# Minibinder design against an HNH homing endonuclease-like protein

The binder covers a surface near the C-terminal end of the target, an HNH homing endonuclease-like protein. Helices and the loop that follows them form this surface, which mixes aromatic and aliphatic side chains with charged ones.

Target sequence: MIEKFEPLFEPYDRYAVSNMGYVIDRDTGLTVWNPYDDNGKPYVVLEGSHNKTRKFFIANLVAESFVLNKDNLGYLYYKDGDVNNTHCNNLGWAINPQEGKQRVARPLRKKVEDKRHKLIIEINKAIDKDKWDTAKRLGKELWELEGNPWSERNTPSQY

Starting design, a 68-residue helical minibinder: SEEERRRRRLRRMFERILQALQHMPLETIARNIETLAEEFKSKFGGDASYEDVKALIIIAYPLLRFSR

Backbone model:
Amino acid sequence: MIEKFEPLFEPYDRYAVSNMGYVIDRDTGLTVWNPYDDNGKPYVVLEGSHNKTRKFFIANLVAESFVLNKDNLGYLYYKDGDVNNTHCNNLGWAINPQEGKQRVARPLRKKVEDKRHKLIIEINKAIDKDKWDTAKRLGKELWELEGNPWSERNTPSQY
Amino acid sequence: SEEERRRRRLRRMFERILQALQHMPLETIARNIETLAEEFKSKFGGDASYEDVKALIIIAYPLLRFSR
Repeated sequence: MIEKFEPLFEPYDRYAVSNMGYVIDRDTGLTVWNPYDDNGKPYVVLEGSHNKTRKFFIANLVAESFVLNKDNLGYLYYKDGDVNNTHCNNLGWAINPQEGKQRVARPLRKKVEDKRHKLIIEINKAIDKDKWDTAKRLGKELWELEGNPWSERNTPSQY
Repeated sequence: SEEERRRRRLRRMFERILQALQHMPLETIARNIETLAEEFKSKFGGDASYEDVKALIIIAYPLLRFSR
């Protein structure tokens, strides 16, 4: 899939969102840093013109720009159940929250999220004790579990 | 001891890598791990191997992703 960018609405049109879940600052060309909320949802805090600052969930930006919504449905859902995954192919519109929940992938997603969390705790413990061989092993395991969400851009033929 | 000194050097290098990466977009880190490992080995690595520096970046990436 080719990455595409769409400017945000005024007064935030200095920024653009990609179909793959990145927000860029059009003036600098750099990706805007995105923290995660308590539920794991990535967001950005953008300063628009006239010093207007606003928080935007990246999934909403992506869906509004790249996910067809001919029926003007009001509820966003994640096809794989992972709120971290803001790629346009993972986002859909639903009539109501109940329909969105019915379309979410199975409990397997939650089991993977629990393993991710446990690995992060164990990595931090290993780092705290200077057990770098343990930290390296766990980090590789977490890397393999997560995968690189931008792997199509990291193929050897592109570098 | 020698091993304790090595562990302390690795910890300080890891902290410097985290500081250098903390404002870098996750995409930039993921796309450029090898280049970053070369740069960080040159800037911070001392006698650490390229593979050790690369492993520290691989550890840092998911930690940054979850903390952001």

Nothing here is measured in a lab: structures and outcomes alike are computed. Each mutant is built on the best design so far and compared with it, and all edits are to the binder.

## 1. P62→H

What P62→H does, basically, is boost predicted binding by a large margin. The starting design has no reliable placement on the target. In the mutant, H62 in binder helix 3 lies against target G139, L142 and W143 and hydrogen-bonds to the backbone of G139 and W143.

Target G139 has no side chain, which probably lets the ring approach the backbone. Removing a proline may also steady helix 3. This mutant becomes the best design so far.

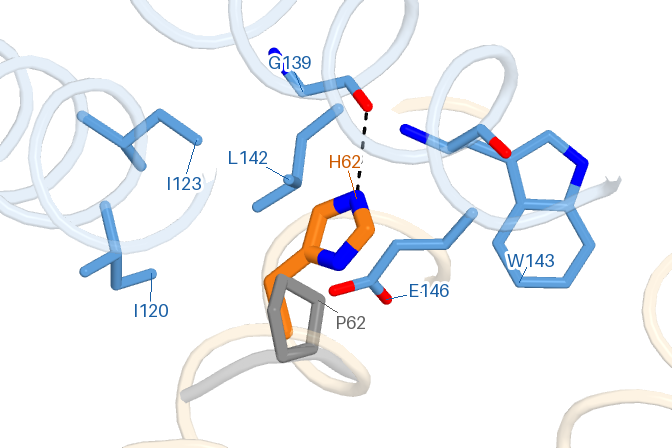
P62→H near target G139, L142 and W143, with the old side chain in gray, the new one in orange and target residues in blue. Here and below, any dashes link polar atoms that lie close in one sampled model; only those that persist from model to model count as bonds in the text.

## 2. F14→G

Next to the best design so far, the F14→G mutant is predicted to bind far worse. F14, in helix 1, rests on target I127 and W132; with glycine, the model cannot place the binder with confidence. Glycine likely leaves that hydrophobic patch uncovered and loosens the helix. F14 stays.

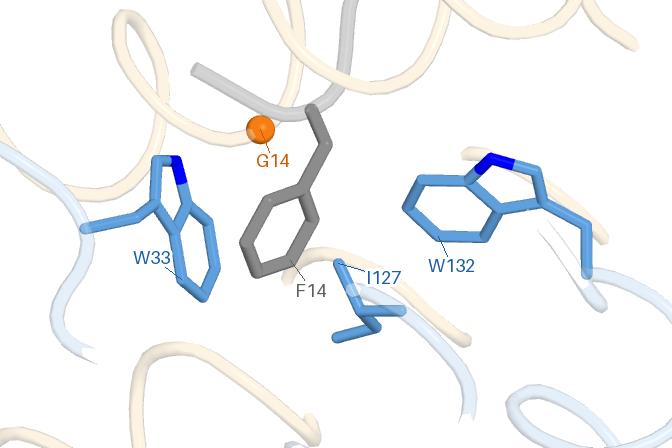
F14→G with target W33, I127 and W132.

## 3. I33→E and I58→F

With I33→E and I58→F, predicted affinity decreases sharply. Binder I33 (helix 2) and I58 (helix 3) both touch target W143, and the mutant has no dependable pose. Glutamate would put a charge against the tryptophan, while phenylalanine may crowd it. Either could be responsible, and neither is kept.

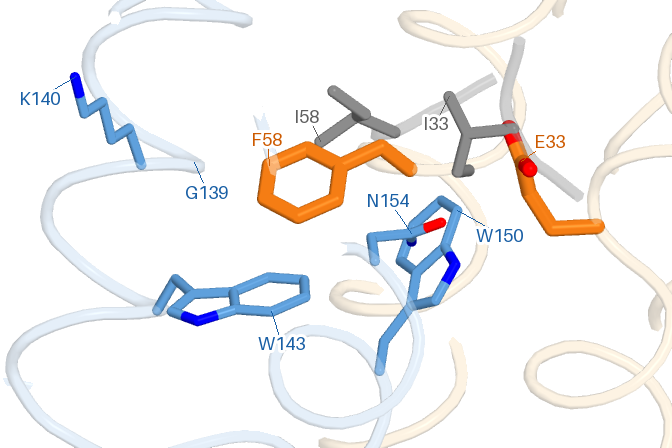
I33→E and I58→F with target G139, W143 and W150.

## 4. L18→M and I58→F

Together, L18→M and I58→F greatly reduce predicted binding. L18, in helix 1, makes no consistent contact with the target, whereas I58 meets target W143. The binder's placement again becomes uncertain. Since F58 appears in both this mutant and the last, its bulk is a suspect, though M18 could disturb the binder's own fold. Both edits are dropped.

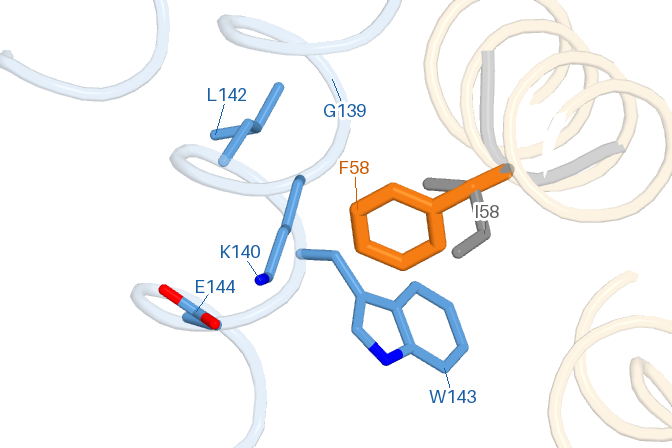
I58→F overlaid on the earlier pose, near target G139, K140 and W143.

## 5. L18→S and I58→W

The mutant carrying L18→S and I58→W is expected to bind far worse than the best design so far. No clear binding position emerges. An even larger ring at binder position 58 fits the idea of limited room beside target W143, but small, polar S18 might also weaken the helical bundle. Neither edit carries forward.

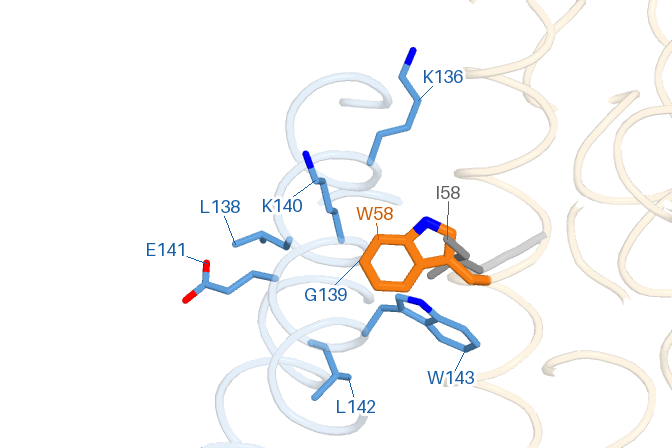
I58→W overlaid on the earlier pose, near target G139, L142 and W143.

## 6. R11→W and S67→F

Modelled affinity falls steeply with R11→W and S67→F. R11, in helix 1, forms a salt bridge with target D130, hydrogen-bonds to the backbone of target I127 and leans on target W132. S67, at the end of helix 3, has no regular partner on the target.

The mutant cannot be positioned reliably. Tryptophan lacks arginine's charge, a plausible cause, although F67 is not tested alone. Both are discarded.

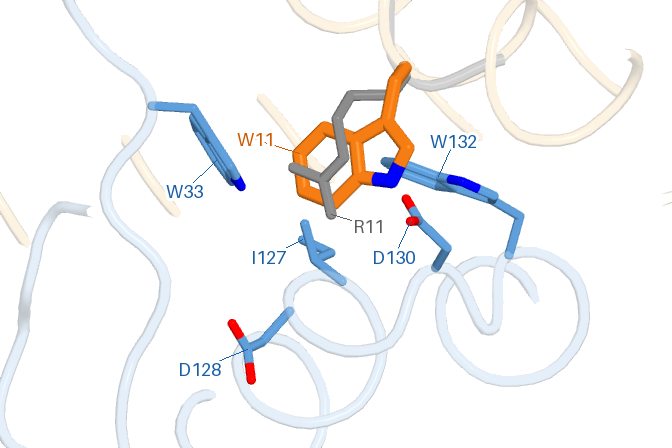
R11→W overlaid on the earlier pose, near target I127, D130 and W132.

## 7. R7→F and F66→M

The effect of R7→F and F66→M is to reduce predicted binding. In helix 1, R7 touches target D130; F7 also reaches target W132 and D133, and its backbone hydrogen-bonds to W132. In helix 3, F66 spans target R116 and I120, while M66 meets only I120.

The binder shifts, bringing its E3 close to the like-charged target D133 and taking its L63 off target I127. The gains at position 7 apparently do not offset these changes, and the pair is set aside.

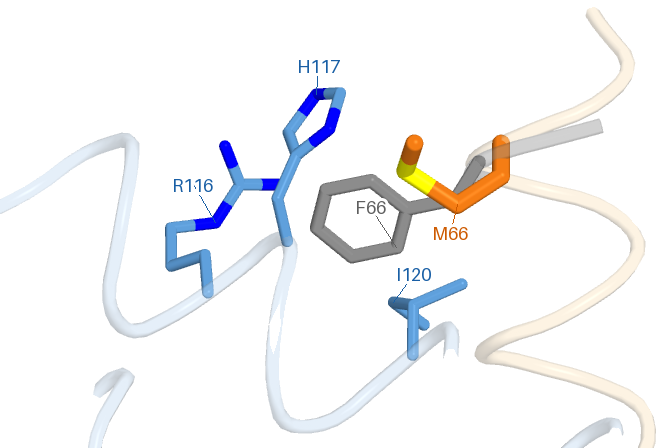
F66→M with target R116, H117 and I120.

## 8. R11→H and Q22→M

Compared with the best design so far, the R11→H and Q22→M mutant binds worse in the prediction. The pose moves. H11 touches target D130 and W132 and hydrogen-bonds to D130, but the salt bridge and the bond to the target I127 backbone are gone. Position 22, also in helix 1, makes no lasting contact either way.

Histidine is shorter than arginine and mostly neutral, which may explain the loss, though the edits are not separated. Neither is kept.

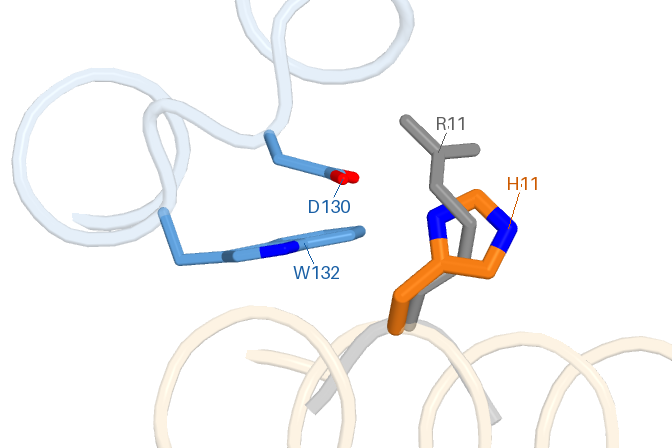
R11→H with target D130 and W132.

## 9. I58→L and L63→V

Predicted affinity is roughly maintained with I58→L and L63→V, both in helix 3. L58 keeps the contact with target W143 and adds G139. L63 sits on target I127, whereas the shorter V63 only grazes target I120, N124 and I127.

As the binder shifts, its E27 and R31 reach target W150, and its H62 loses the bond to the target W143 backbone. Gains and losses seem to cancel, and the best design so far is unchanged.

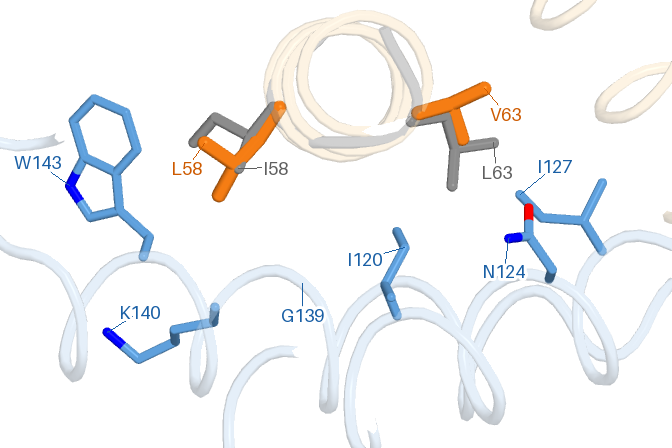
I58→L and L63→V with target I120, N124, I127, G139 and W143.

## 10. R31→Q

R31→Q leaves predicted binding about as it was. R31, in helix 2, lies near target R153, another positive charge. The pose shifts, and Q31 has no persistent target contact. Any repulsion was probably weak, as is common for flexible side chains in water. R31 stays.

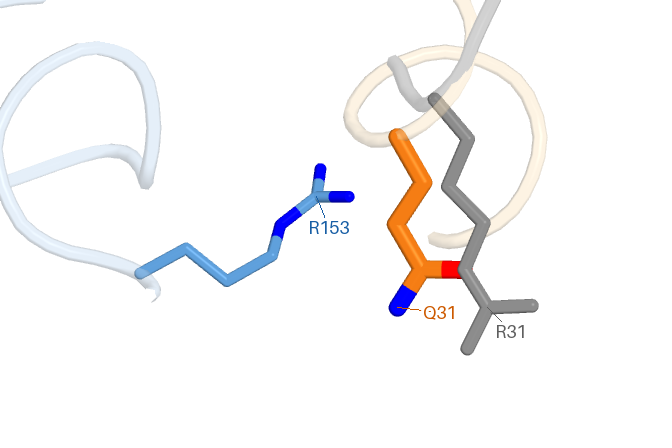
R31→Q with target R153.

## 11. F66→M

Next to the best design so far, the F66→M mutant is modelled as binding worse. As in mutant 7, the pose shifts and methionine keeps target I120 but loses target R116. A flat aromatic ring probably suits the arginine better than a flexible chain does. This edit alone could account for the decline in mutant 7. F66 stays.

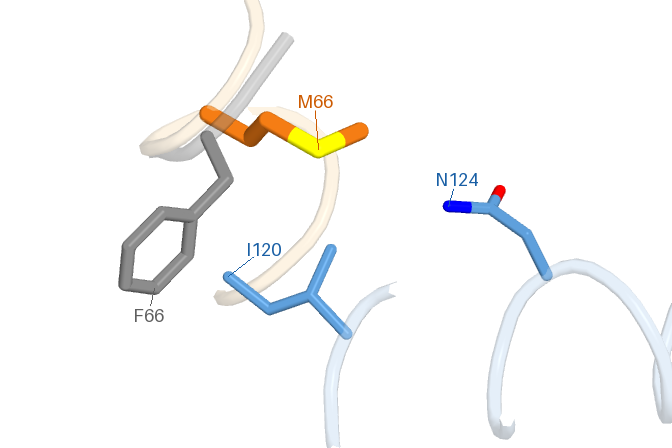
F66→M with target I120 and N124.

## 12. I58→L and L63→Q

Expected affinity decreases greatly with I58→L and L63→Q. The original side chains touch target W143 and I127 respectively, and the mutant finds no trustworthy pose. Mutant 9 tolerates L58 and differs only at position 63, which points to glutamine. Its polar amide is likely a poor match for target I127. The edits are dropped.

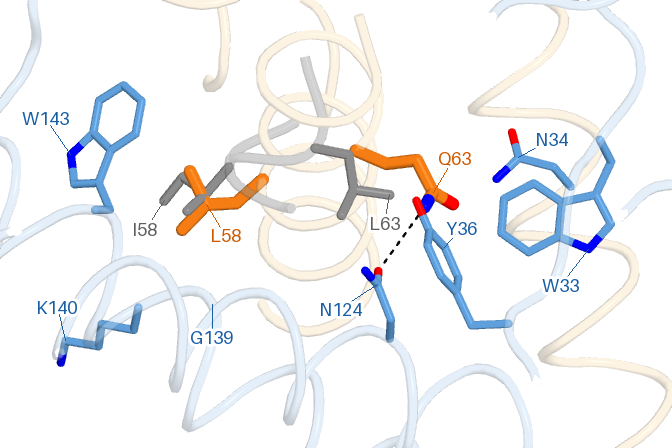
I58→L and L63→Q with target N124, G139 and W143.

## 13. Y50→W and K54→Y

What Y50→W and K54→Y do is boost predicted binding. Neither original residue, both in helix 3, engages the target steadily. Now W50 lies against target R153, while Y54 contacts target W150 and S151 and hydrogen-bonds to the S151 backbone. In the shifted pose, binder E34 also hydrogen-bonds to target S151, and binder A55 meets target W150.

The rings appear to extend the interface onto the target's loop, though their separate shares are unknown. This becomes the best design so far.

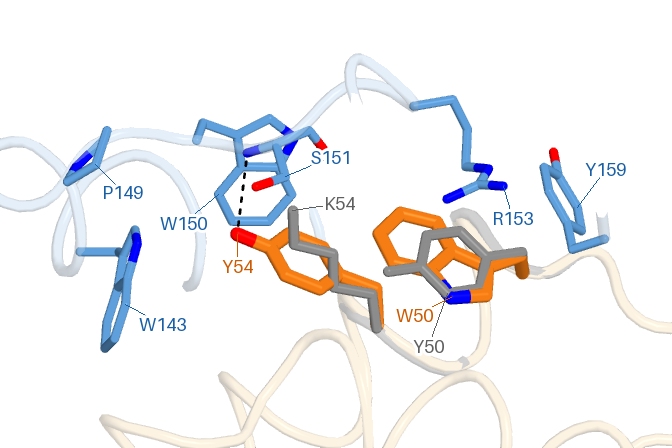
Y50→W and K54→Y with target W150, S151 and R153.

## 14. A30→R and I58→V

Relative to the best design so far, the A30→R and I58→V mutant is predicted to bind better. A30, in helix 2, touches target W33. R30 instead lies along target W143 and N148, hydrogen-bonding to N148. V58 keeps isoleucine's contacts with target W143 and W150 and adds G139 as the pose shifts.

Arginine offers reach and a polar tip, and the smaller valine may let helix 3 settle closer. Neither is isolated, and both carry forward in the new best design so far.

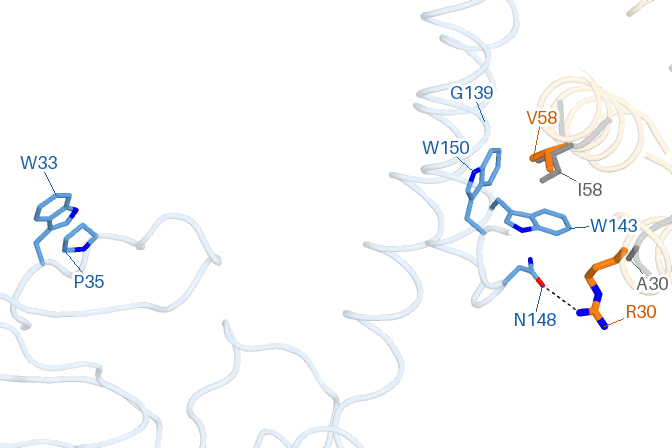
A30→R and I58→V with target W33, G139, W143, N148 and W150.

## 15. F14→Y and L63→I

With F14→Y and L63→I, computed affinity is about maintained. Y14 still covers target I127 and W132, and I63 still touches target I127. Preserving an aromatic ring and an aliphatic side chain seems to be enough here. The edits are not adopted.

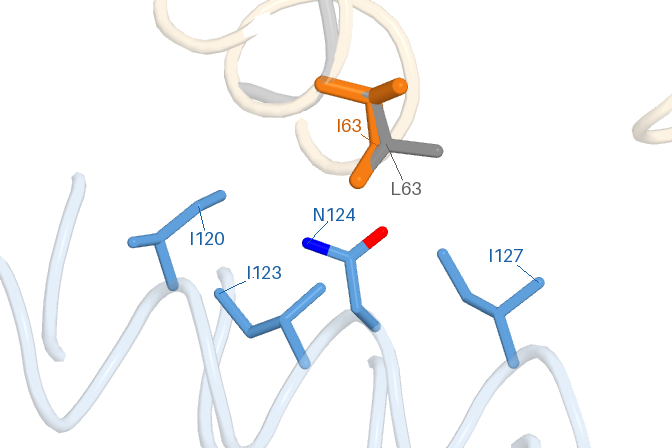
L63→I with target I120, I123, N124 and I127.

## 16. R30→T and D52→Q

R30→T and D52→Q together reduce predicted binding drastically. Beforehand, binder R30 contacts target W143 and N148, and D52 in helix 3 forms a salt bridge with target K136. The mutant's pose is unresolved.

Threonine is probably too short to reach N148, and glutamine cannot form a salt bridge. Earlier designs dock with alanine at position 30, which casts suspicion on Q52 without proving it. Neither edit is kept.

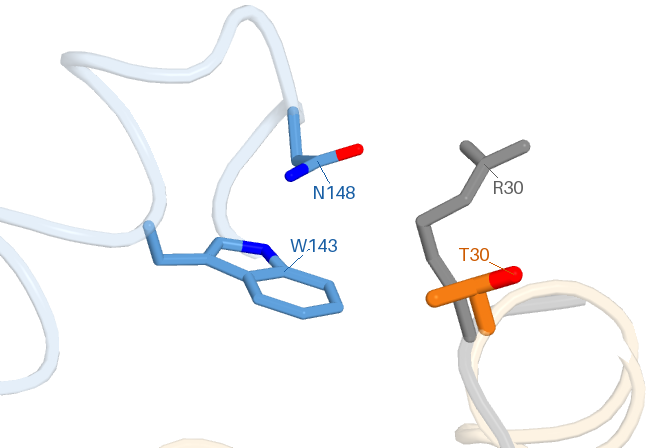
R30→T overlaid on the earlier pose, near target W143 and N148.

## What this target wants from a binder

The overall best is mutant 14, carrying A30→R, Y50→W, K54→Y, I58→V and P62→H. It is predicted to bind far better than the start, with a confidently modelled interface.

Final sequence: SEEERRRRRLRRMFERILQALQHMPLETIRRNIETLAEEFKSKFGGDASWEDVYALIVIAYHLLRFSR

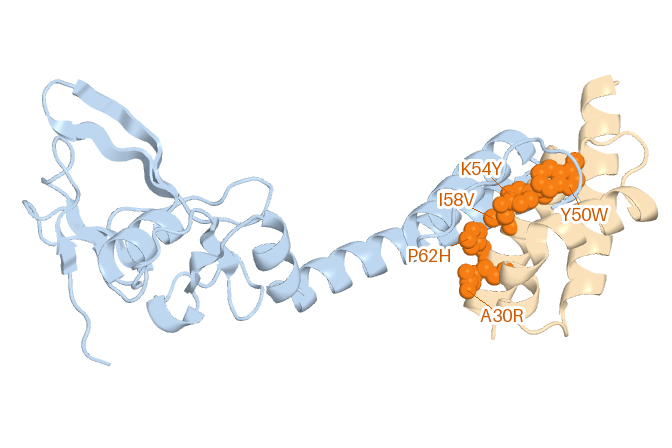
The final complex, with the target in pale blue, the binder in pale orange and side chains that differ from the start as orange spheres.

Around target G139 and W143, the predictions favor histidine at binder position 62, bonding to the backbone, and a modest aliphatic side chain at 58. Binder I33 and R30 also meet W143, with R30 reaching target N148.

At target I127 and W132, they favor an aromatic ring at binder position 14 and an aliphatic residue at 63. Binder F66 covers target R116 and I120. The favored charge pairs are binder R11 with target D130 and binder D52 with target K136. Aromatics at binder positions 50 and 54, tested together, cover the target loop from W150 to R153.

The predictions argue against proline at binder position 62, glycine at 14, glutamine at 63 and methionine at 66. On the weaker evidence of paired edits, they also disfavor large rings at 58, glutamate at 33, and loss of the charge at 11 or 52.